Target, an SgcJ/EcaC family oxidoreductase from an unclassified Bradyrhizobium: MSDRTSAPEQLAHHAIGALLDDIKTAWAASDADRMAQAFAEDAIFVPFNGARLVGRAAIAEFHARPFATALQGSRLLVDLVDIRLLAETLYLVATSGGPALRGESTAPQATQSYIVRDLGDRWTILFFQNTPVRALPGASG

Starting design, a 73-residue minibinder: DLEDYLPRMSPERREVVLRFRDRLEAAAADGDPDAITAEEAQSALRRAGKGSKDAYFAVAFLLFLYLYFGRRR

The predicted pose of the binder on its target:
């Protein structure tokens, strides 16, 4: 290996990257059910609006209608910012990005946080939160 | 909800957002499931998002409510 990361860290980086690639591929195909497969059956998903979705069915339903309209033909931009081992088989992942609409090369700034589990034969997201980057309010909002 | 976004944007951006809210209310009243096309939804996001993340997410929030509740007024 030519970089300075340990072998276990390189394996985690690769597996998490593959998981994110699966999500991006499903997004590009407007396939909400496929995208939701990256998540655990009881995963907690907090989208940009602060809702709390629990489970693959809720995650898929949240994305299905937007994939047919506002997000049709969009690409999910994902920049991996950090991966940290929290405990045996458990990782904190940070990304930045969001959906680039058809024909656009950028997306509005947002930060994503994930808790990811290594199950041995697969990696899965237990928790996801998407937070738009907003300026702090002044003295009153 | 929409009030979480409006104070953070310029009057110009606020007008864009509120005009789209009115468009969505009319579409909901029309009863046509195809009243808001993908192209129109994306154009609204692009127009609102010119220089304003708050306006972009306000439009995204309005689209979410329209798509799932159809109660935009």
């Amino acid at each position: 290996m030519s970089d300075r990361t340990s072998a276990p860290e390189q394996l985690a980086h690769h597996a998490i990257g593959a998981l994110l690639d699966d999500i991006k591929t499903a997004w590009a195909a407007s396939d909400a059910d496929r995208m939701a497969q990256a998540f655990a059956e009881d995963a907690i998903f907090v989208p940009f609006n602060g809702a709390r979705l629990v489970g693959r069915a809720a995650i898929a339903e949240f994305h299905a209608r937007p994939f047919a309209t506002a997000l049709q033909g969009s690409r999910l931009l994902v920049d991996l910012v950090d991966i940290r081992l929290l405990a045996e088989t458990l990782y904190l992942v940070a990304t930045s990005g969001g959906p680039a609409l058809r024909g656009e090369s950028t997306a509005p700034q947002a930060t994503q946080s994930y808790i990811v589990r290594d199950l041995g034969d697969r990696w899965t997201i237990l928790f996801f939160q998407n937070t738009p980057v907003r300026a702090l309010p002044g003295a009153s909002g | 909800d929409l009030e979480d976004y409006l104070p953070r944007m310029s009057p110009e951006r606020r007008e864009v957002v509120l005009r789209f809210r009115d468009r969505l209310e009319a579409a909901a009243a029309d009863g046509d499931p195809d009243a808001i096309t993908a192209e129109e939804a994306q154009s609204a996001l692009r127009r609102a998002g010119k220089g304003s993340k708050d306006a972009y997410f306000a439009v995204a929030f309005l689209l979410f409510l329209y798509l799932y509740f159809g109660r935009r007024r």

The site combined a helical stretch of the target around Phe62 and Arg65 with loops bearing Phe48, Ala70, Leu101, Glu104, Pro108 and Arg134. The binder's helix 3 lay against target Thr69, Ala70, Gln72 and Leu101, while helix 4 ran from target Pro108 and Pro132, past Phe48, to Phe62 and Arg65. Every structure and change in binding described here came from computation, not experiment. Swaps always refer to the binder, and each mutant was compared with the baseline, the best design up to that point.

The first mutant combined p.Tyr56Phe, p.Ala60Val and p.Tyr68His, all in helix 4, and gave a large predicted loss. Binder Tyr56 had rested on target Pro108 and Ala60 on target Phe48, while binder Tyr68 had lain across target Glu61, Phe62, Arg65 and Pro66, with hydrogen bonds to the backbone. Histidine offers a smaller, more polar ring, but the mutant could not be placed reliably, and no swap could be singled out.

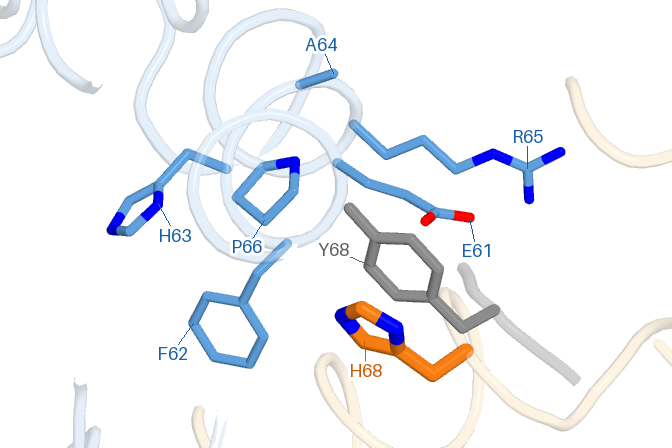
The p.Tyr68His swap beside target Glu61, Phe62, Arg65 and Pro66, with the old side chain gray, the new one orange and target residues blue. In every panel, a dashed line is a polar contact in that particular model; the text goes by what most predictions agree on, which may be fewer bonds.

With p.Arg46Trp alone, in helix 3, predicted affinity was far lower. Binder Arg46 had packed against target Leu101, hydrogen-bonded to the backbone of Arg102 and formed a salt bridge with Glu104. No dependable binding mode emerged, plausibly because a rigid, neutral indole cannot replace a long, flexible cation.

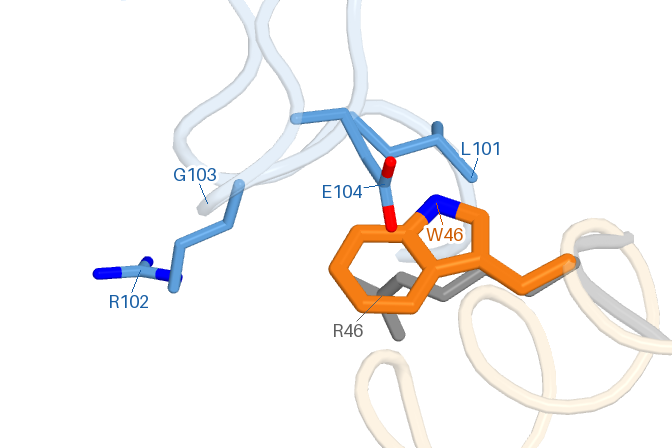
The p.Arg46Trp swap, laid onto the earlier design's pose, near target Leu101, Arg102 and Glu104.

A mutant carrying p.Leu45Pro, p.Arg46Tyr and p.Tyr68Glu ranked far lower. Its position on the target was uncertain, and each swap was a suspect. Proline could distort helix 3 where binder Leu45 had met target Leu101, tyrosine removed the charge facing target Glu104, and glutamate replaced a ring with an acid near target Glu61.

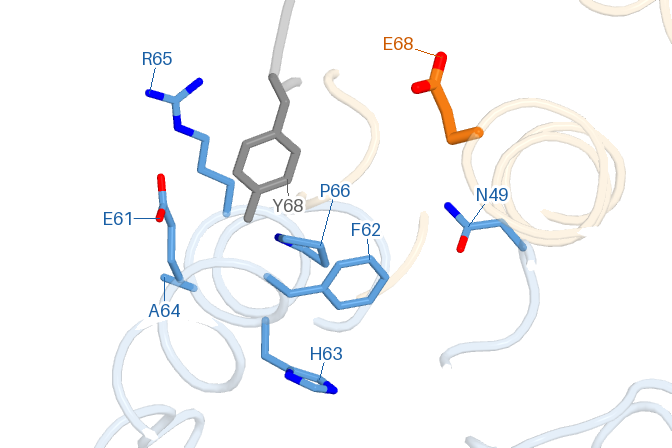
The p.Tyr68Glu swap, laid onto the earlier design's pose, near target Glu61, Phe62 and Arg65.

The single swap p.Phe64Met, in helix 4, was computed to be favorable. The binder's phenylalanine had packed only on target Phe62, whereas methionine also reached Pro47, Phe48 and Asn49. A flexible hydrophobic chain probably followed this surface better than a flat ring. Elsewhere, binder Gln42 gained a hydrogen bond to the backbone of target Thr69, and binder Tyr68 met target Leu53. This mutant became the baseline.

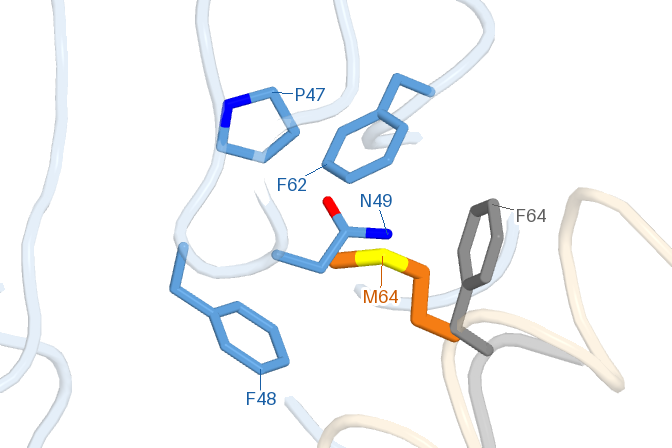
The p.Phe64Met swap among target Pro47, Phe48, Asn49 and Phe62.

Computed binding went down with p.Ala60Leu. Binder Ala60 had sat against target Phe48, ordinarily a reasonable partner for leucine, but the mutant's placement was too uncertain to explain the loss. At most, it suggested that this particular baseline did not readily accommodate the larger side chain.

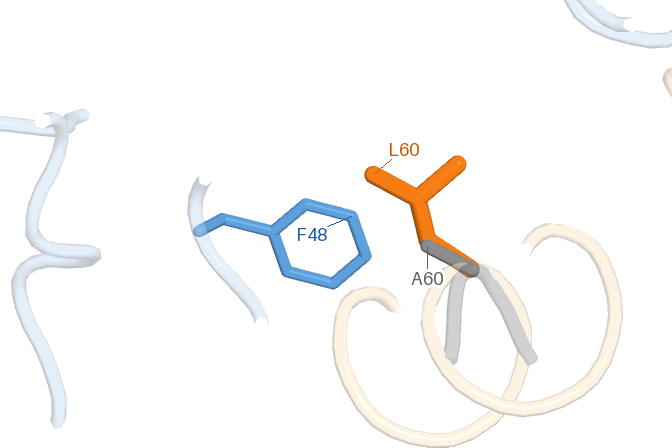
The p.Ala60Leu swap next to target Phe48.

Pairing p.Leu45Met with p.Tyr68Met brought a predicted loss. Binder Leu45 had packed on target Leu101, but methionine only grazed that residue and Ala70. At binder position 68, methionine kept target Phe62 and lost Leu53 and Glu61. Hydrogen bonds from binder Asp4 to target Arg134 and from binder Gln42 to the target's Ala70 backbone also disappeared. Thinner packing at either swapped position could have been responsible.

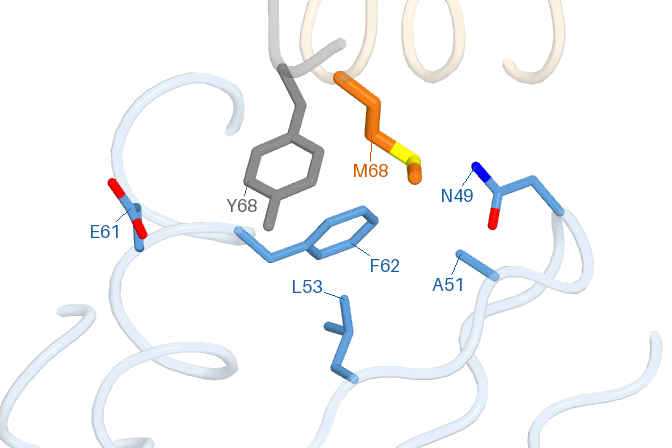
The p.Tyr68Met swap near target Leu53, Glu61 and Phe62.

The combination of p.Arg46Lys and p.Leu67Thr was computed to be unfavorable. Lysine preserved the packing on target Leu101 and Glu104 and the bond to the Arg102 backbone, yet lost the salt bridge, so positive charge alone seemed not to reproduce arginine's geometry. In helix 4, threonine still touched target Arg65 but gave up leucine's backbone hydrogen bond to it and the contact with target Pro66. Binder Gln42 also lost its bond to target Ala70.

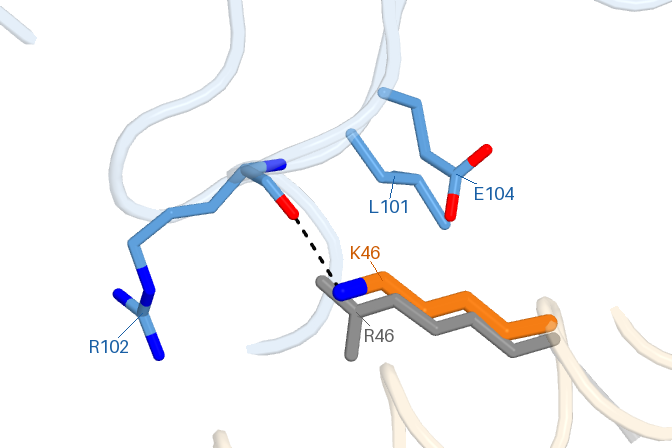
The p.Arg46Lys swap beside target Leu101, Arg102 and Glu104.

Predicted affinity was higher for the mutant with p.Tyr56Trp, p.Phe57Trp and p.Phe61Asp, all in helix 4. Binder Trp56 stayed on target Pro108, and Trp57 added target Ala110 to the existing contacts with Phe48, Pro108 and Pro132. Binder Asp61 retained target Phe48 but not Asn49. Broad indoles should suit this proline-rich surface, although the swaps were not tested separately. The predicted gain came despite binder Asp4 and Asp54 losing their polar links to target Arg134, and binder Tyr68 leaving target Leu53. All three swaps were carried forward.

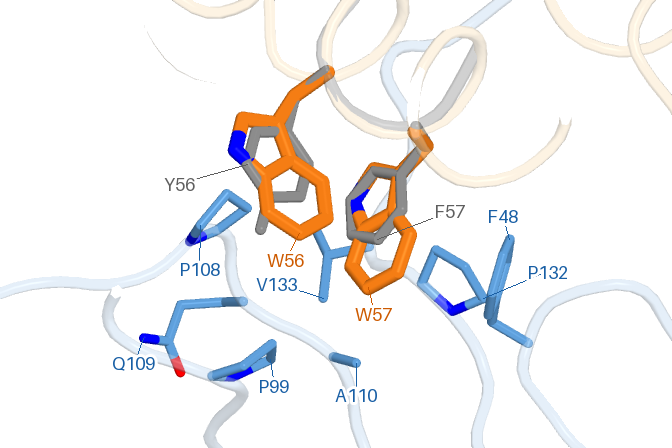
The p.Phe57Trp and p.Tyr56Trp swaps against target Phe48, Pro108, Ala110 and Pro132.

On its own, p.Lys53Asn in helix 4 produced a large predicted gain. The binder's lysine had only brushed target Val133. Asparagine hydrogen-bonded to the backbones of both Gln109 and Val133 and packed on Gln109, suggesting that a short amide was well placed to bridge these two target loops. The binder's early loop also engaged further: Pro7 packed on target Pro137 and made a main-chain hydrogen bond with Gly138, while Arg8 met target Ala135. Asn53 joined the baseline.

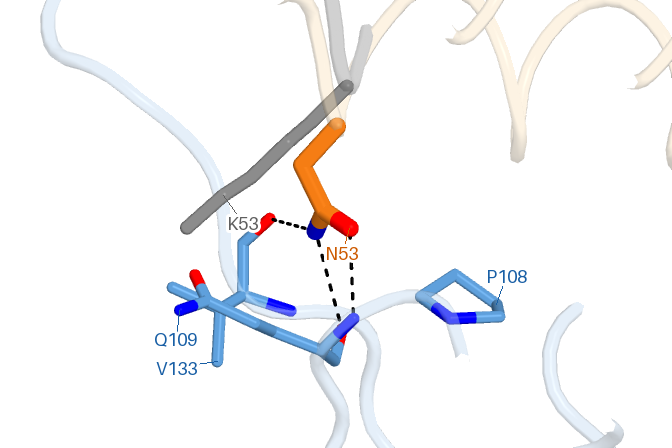
The p.Lys53Asn swap near target Pro108, Gln109 and Val133.

Computed binding fell steeply with p.Arg8Tyr, p.Arg46Asp and p.Asp54Leu together. Binder Arg8 and Asp54 had each hydrogen-bonded to the backbone of target Ala135. Tyrosine instead packed on target Leu136 and Pro137, leucine packed on target Arg134 and Leu136, and binder Pro7 lost its hold on that loop. Binder Asp46 shed arginine's contacts and set a negative charge near target Glu104. That repulsion and the missing hydrogen bonds probably outweighed any relief from removing binder Arg8's positive charge beside target Arg134.

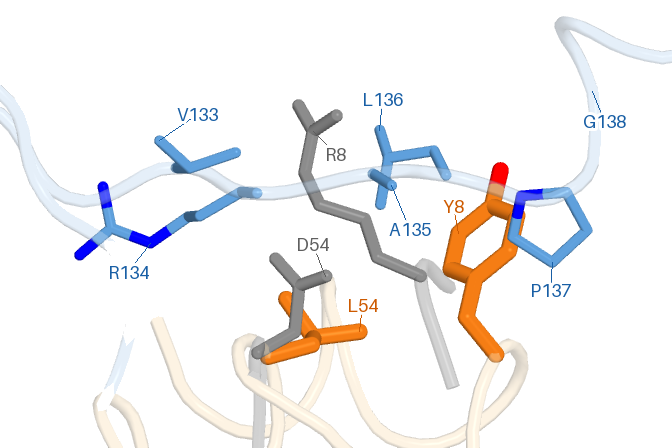
The p.Arg8Tyr and p.Asp54Leu swaps along target Arg134, Ala135, Leu136 and Pro137.

The mutant with p.Ala38Leu and p.Met64Trp ranked lower. In helix 3, leucine touched the same target residues as alanine, Thr69 and Gln72. Binder Met64 had been spanning target Phe48, Phe62 and Pro66, but tryptophan met only Phe62, as phenylalanine had originally. Binder Gln42 and Trp56 also lost contact with target Leu101. This fitted a preference for flexibility at position 64, though Leu38 may have contributed.

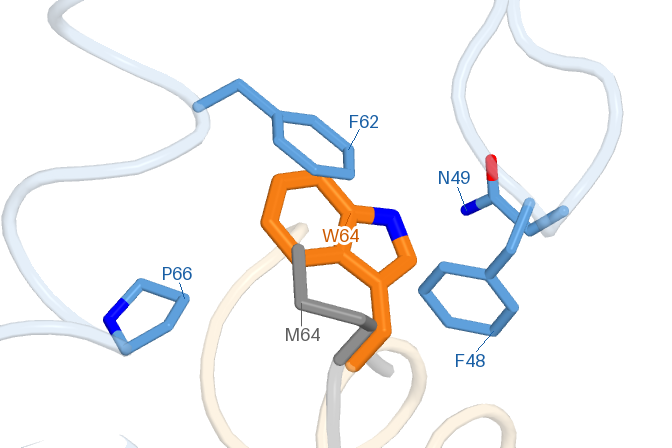
The p.Met64Trp swap near target Phe48, Phe62 and Pro66.

A predicted loss followed from p.Arg46Lys, p.Asn53His and p.Tyr68Glu. Lysine again missed the salt bridge to target Glu104. Histidine packed on target Pro108 and Gln109 and kept the bond to the Gln109 backbone, but no longer bridged to Val133. Glutamate scarcely reached target Phe62, forfeiting tyrosine's broad packing and its bonds to the backbone of target Glu61, Phe62 and Arg65. A new contact between binder Arg71 and target Arg65 evidently did not compensate.

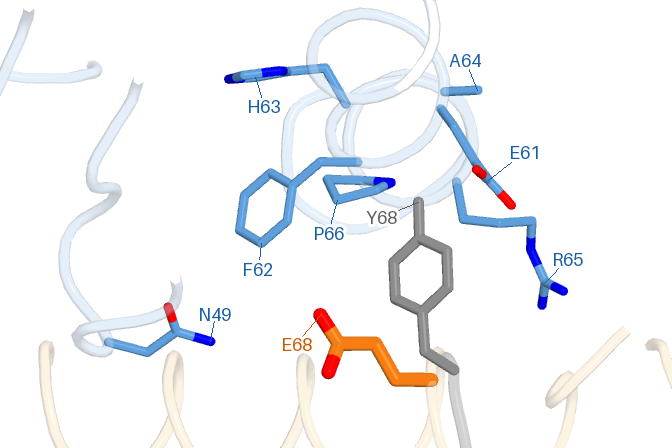
The p.Tyr68Glu swap beside target Glu61, Phe62, Arg65 and Pro66.

Predicted affinity was essentially unchanged by p.Tyr66Phe. Neither ring at this helix 4 position made lasting contact with the target, which probably explained why the hydroxyl mattered little, although binder Leu67 lost its contact with target Thr69. The baseline kept tyrosine.

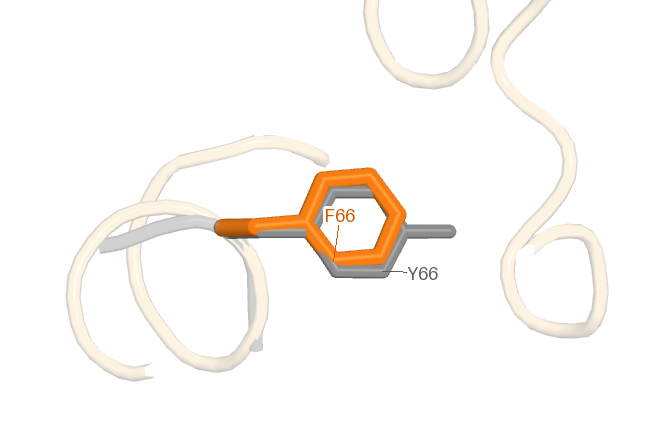
The p.Tyr66Phe swap, with no target residue close enough to be drawn.

Computed binding went up when p.Ala60Leu was combined with p.Arg72Val. Binder Leu60 packed on target Phe48, as alanine had, and binder Asp61 regained contact with that ring. Position 72, in the binder's tail, had no stable target contact before or after. Binder Arg71 no longer sat near the like-charged target Arg65, though binder Gln42 lost its bond to target Ala70 and binder Leu67 left target Pro66. Since p.Ala60Leu alone had ranked lower earlier, the difference could have come from the intervening swaps at binder positions 53, 56, 57 and 61, or from Val72. The contacts did not settle which. Both swaps entered the baseline.

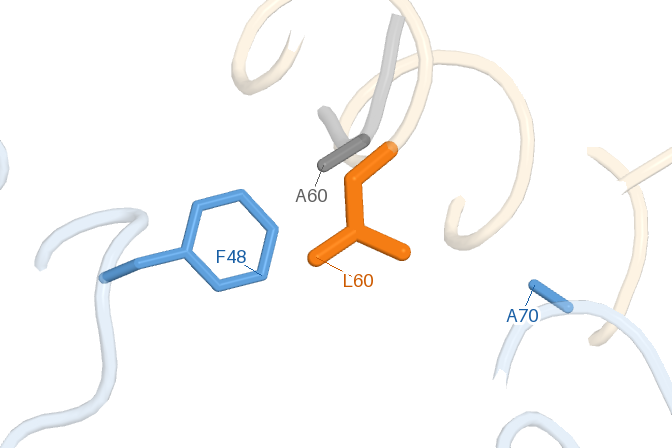
The p.Ala60Leu swap with target Phe48 and Ala70.

Together, p.Asn53His, p.Trp56Phe and p.Leu67Ala were computed to be strongly unfavorable. Histidine once more lacked the bond to target Val133. Phenylalanine met the same target residues as tryptophan, Pro99, Leu101 and Pro108, with a smaller ring. Alanine still touched target Arg65 but lost the backbone hydrogen bond. Binder Pro7 and Arg8 also left target Pro137, and binder Ala38 left target Gln72, so the loss may have reflected loosening across the interface.

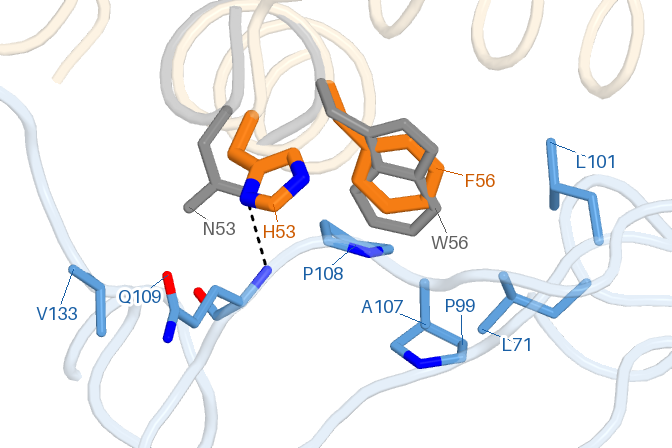
The p.Trp56Phe and p.Asn53His swaps near target Pro99, Leu101, Pro108, Gln109 and Val133.

With p.Trp57Lys, predicted affinity was much lower. Binder Trp57 had nestled among target Phe48, Pro108, Ala110 and Pro132 and hydrogen-bonded to the Gln109 backbone. The mutant yielded no trustworthy arrangement, probably because lysine removed the aromatic surface and brought charge into a largely nonpolar patch.

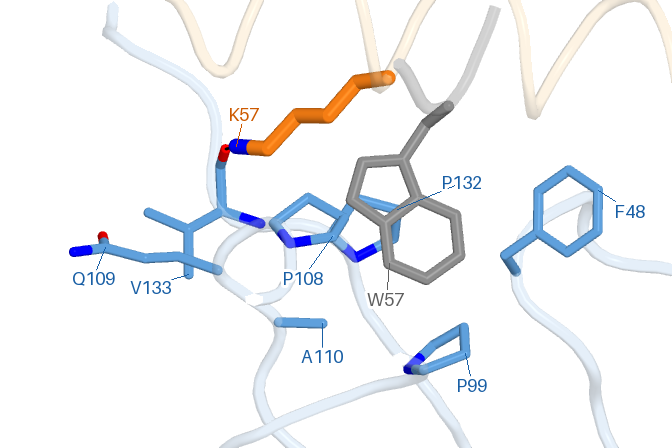
The p.Trp57Lys swap near target Phe48, Pro108, Ala110 and Pro132.

The best design overall carried p.Lys53Asn, p.Tyr56Trp, p.Phe57Trp, p.Ala60Leu, p.Phe61Asp, p.Phe64Met and p.Arg72Val. It ranked far higher than the start, and its interface was predicted with confidence.

Its sequence: DLEDYLPRMSPERREVVLRFRDRLEAAAADGDPDAITAEEAQSALRRAGKGSNDAWWAVLDLLMLYLYFGRVR

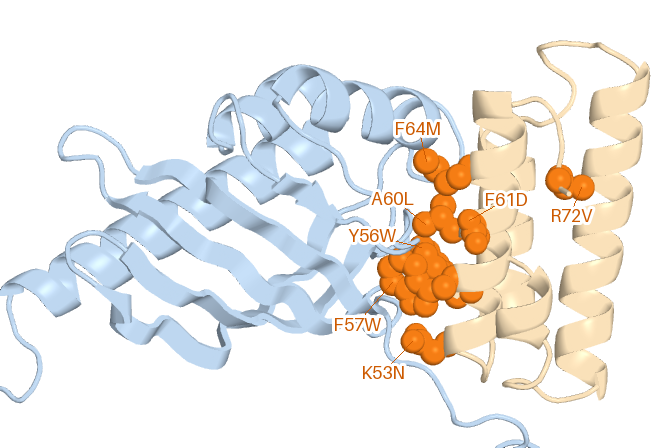
The whole final complex, with the target pale blue, the binder pale orange and side chains that differ from the start as orange spheres.

The predictions favored a hydrophobic face on helix 4, supported by precisely placed polar groups. The clearest evidence, from single swaps, was for binder Asn53 bridging the target's Gln109 and Val133 backbones, flexible Met64 between target Phe48 and Phe62, Arg46 at target Glu104, and a large aromatic at binder position 57 against target Phe48, Pro108 and Pro132. Combined swaps gave weaker support to binder Trp56 on target Pro108, Leu45 on target Leu101, Leu67 and Tyr68 along the target helix, and Arg8 and Asp54 bonding to target Ala135. Leucine at binder position 60 appeared to depend on context, while position 66 tolerated either tyrosine or phenylalanine. The predictions argued against replacing binder Arg46, even with lysine, and against lysine at 53 or 57, histidine at 53, rigid rings at 64, and smaller or acidic side chains at 68, though several of these were seen only in combination.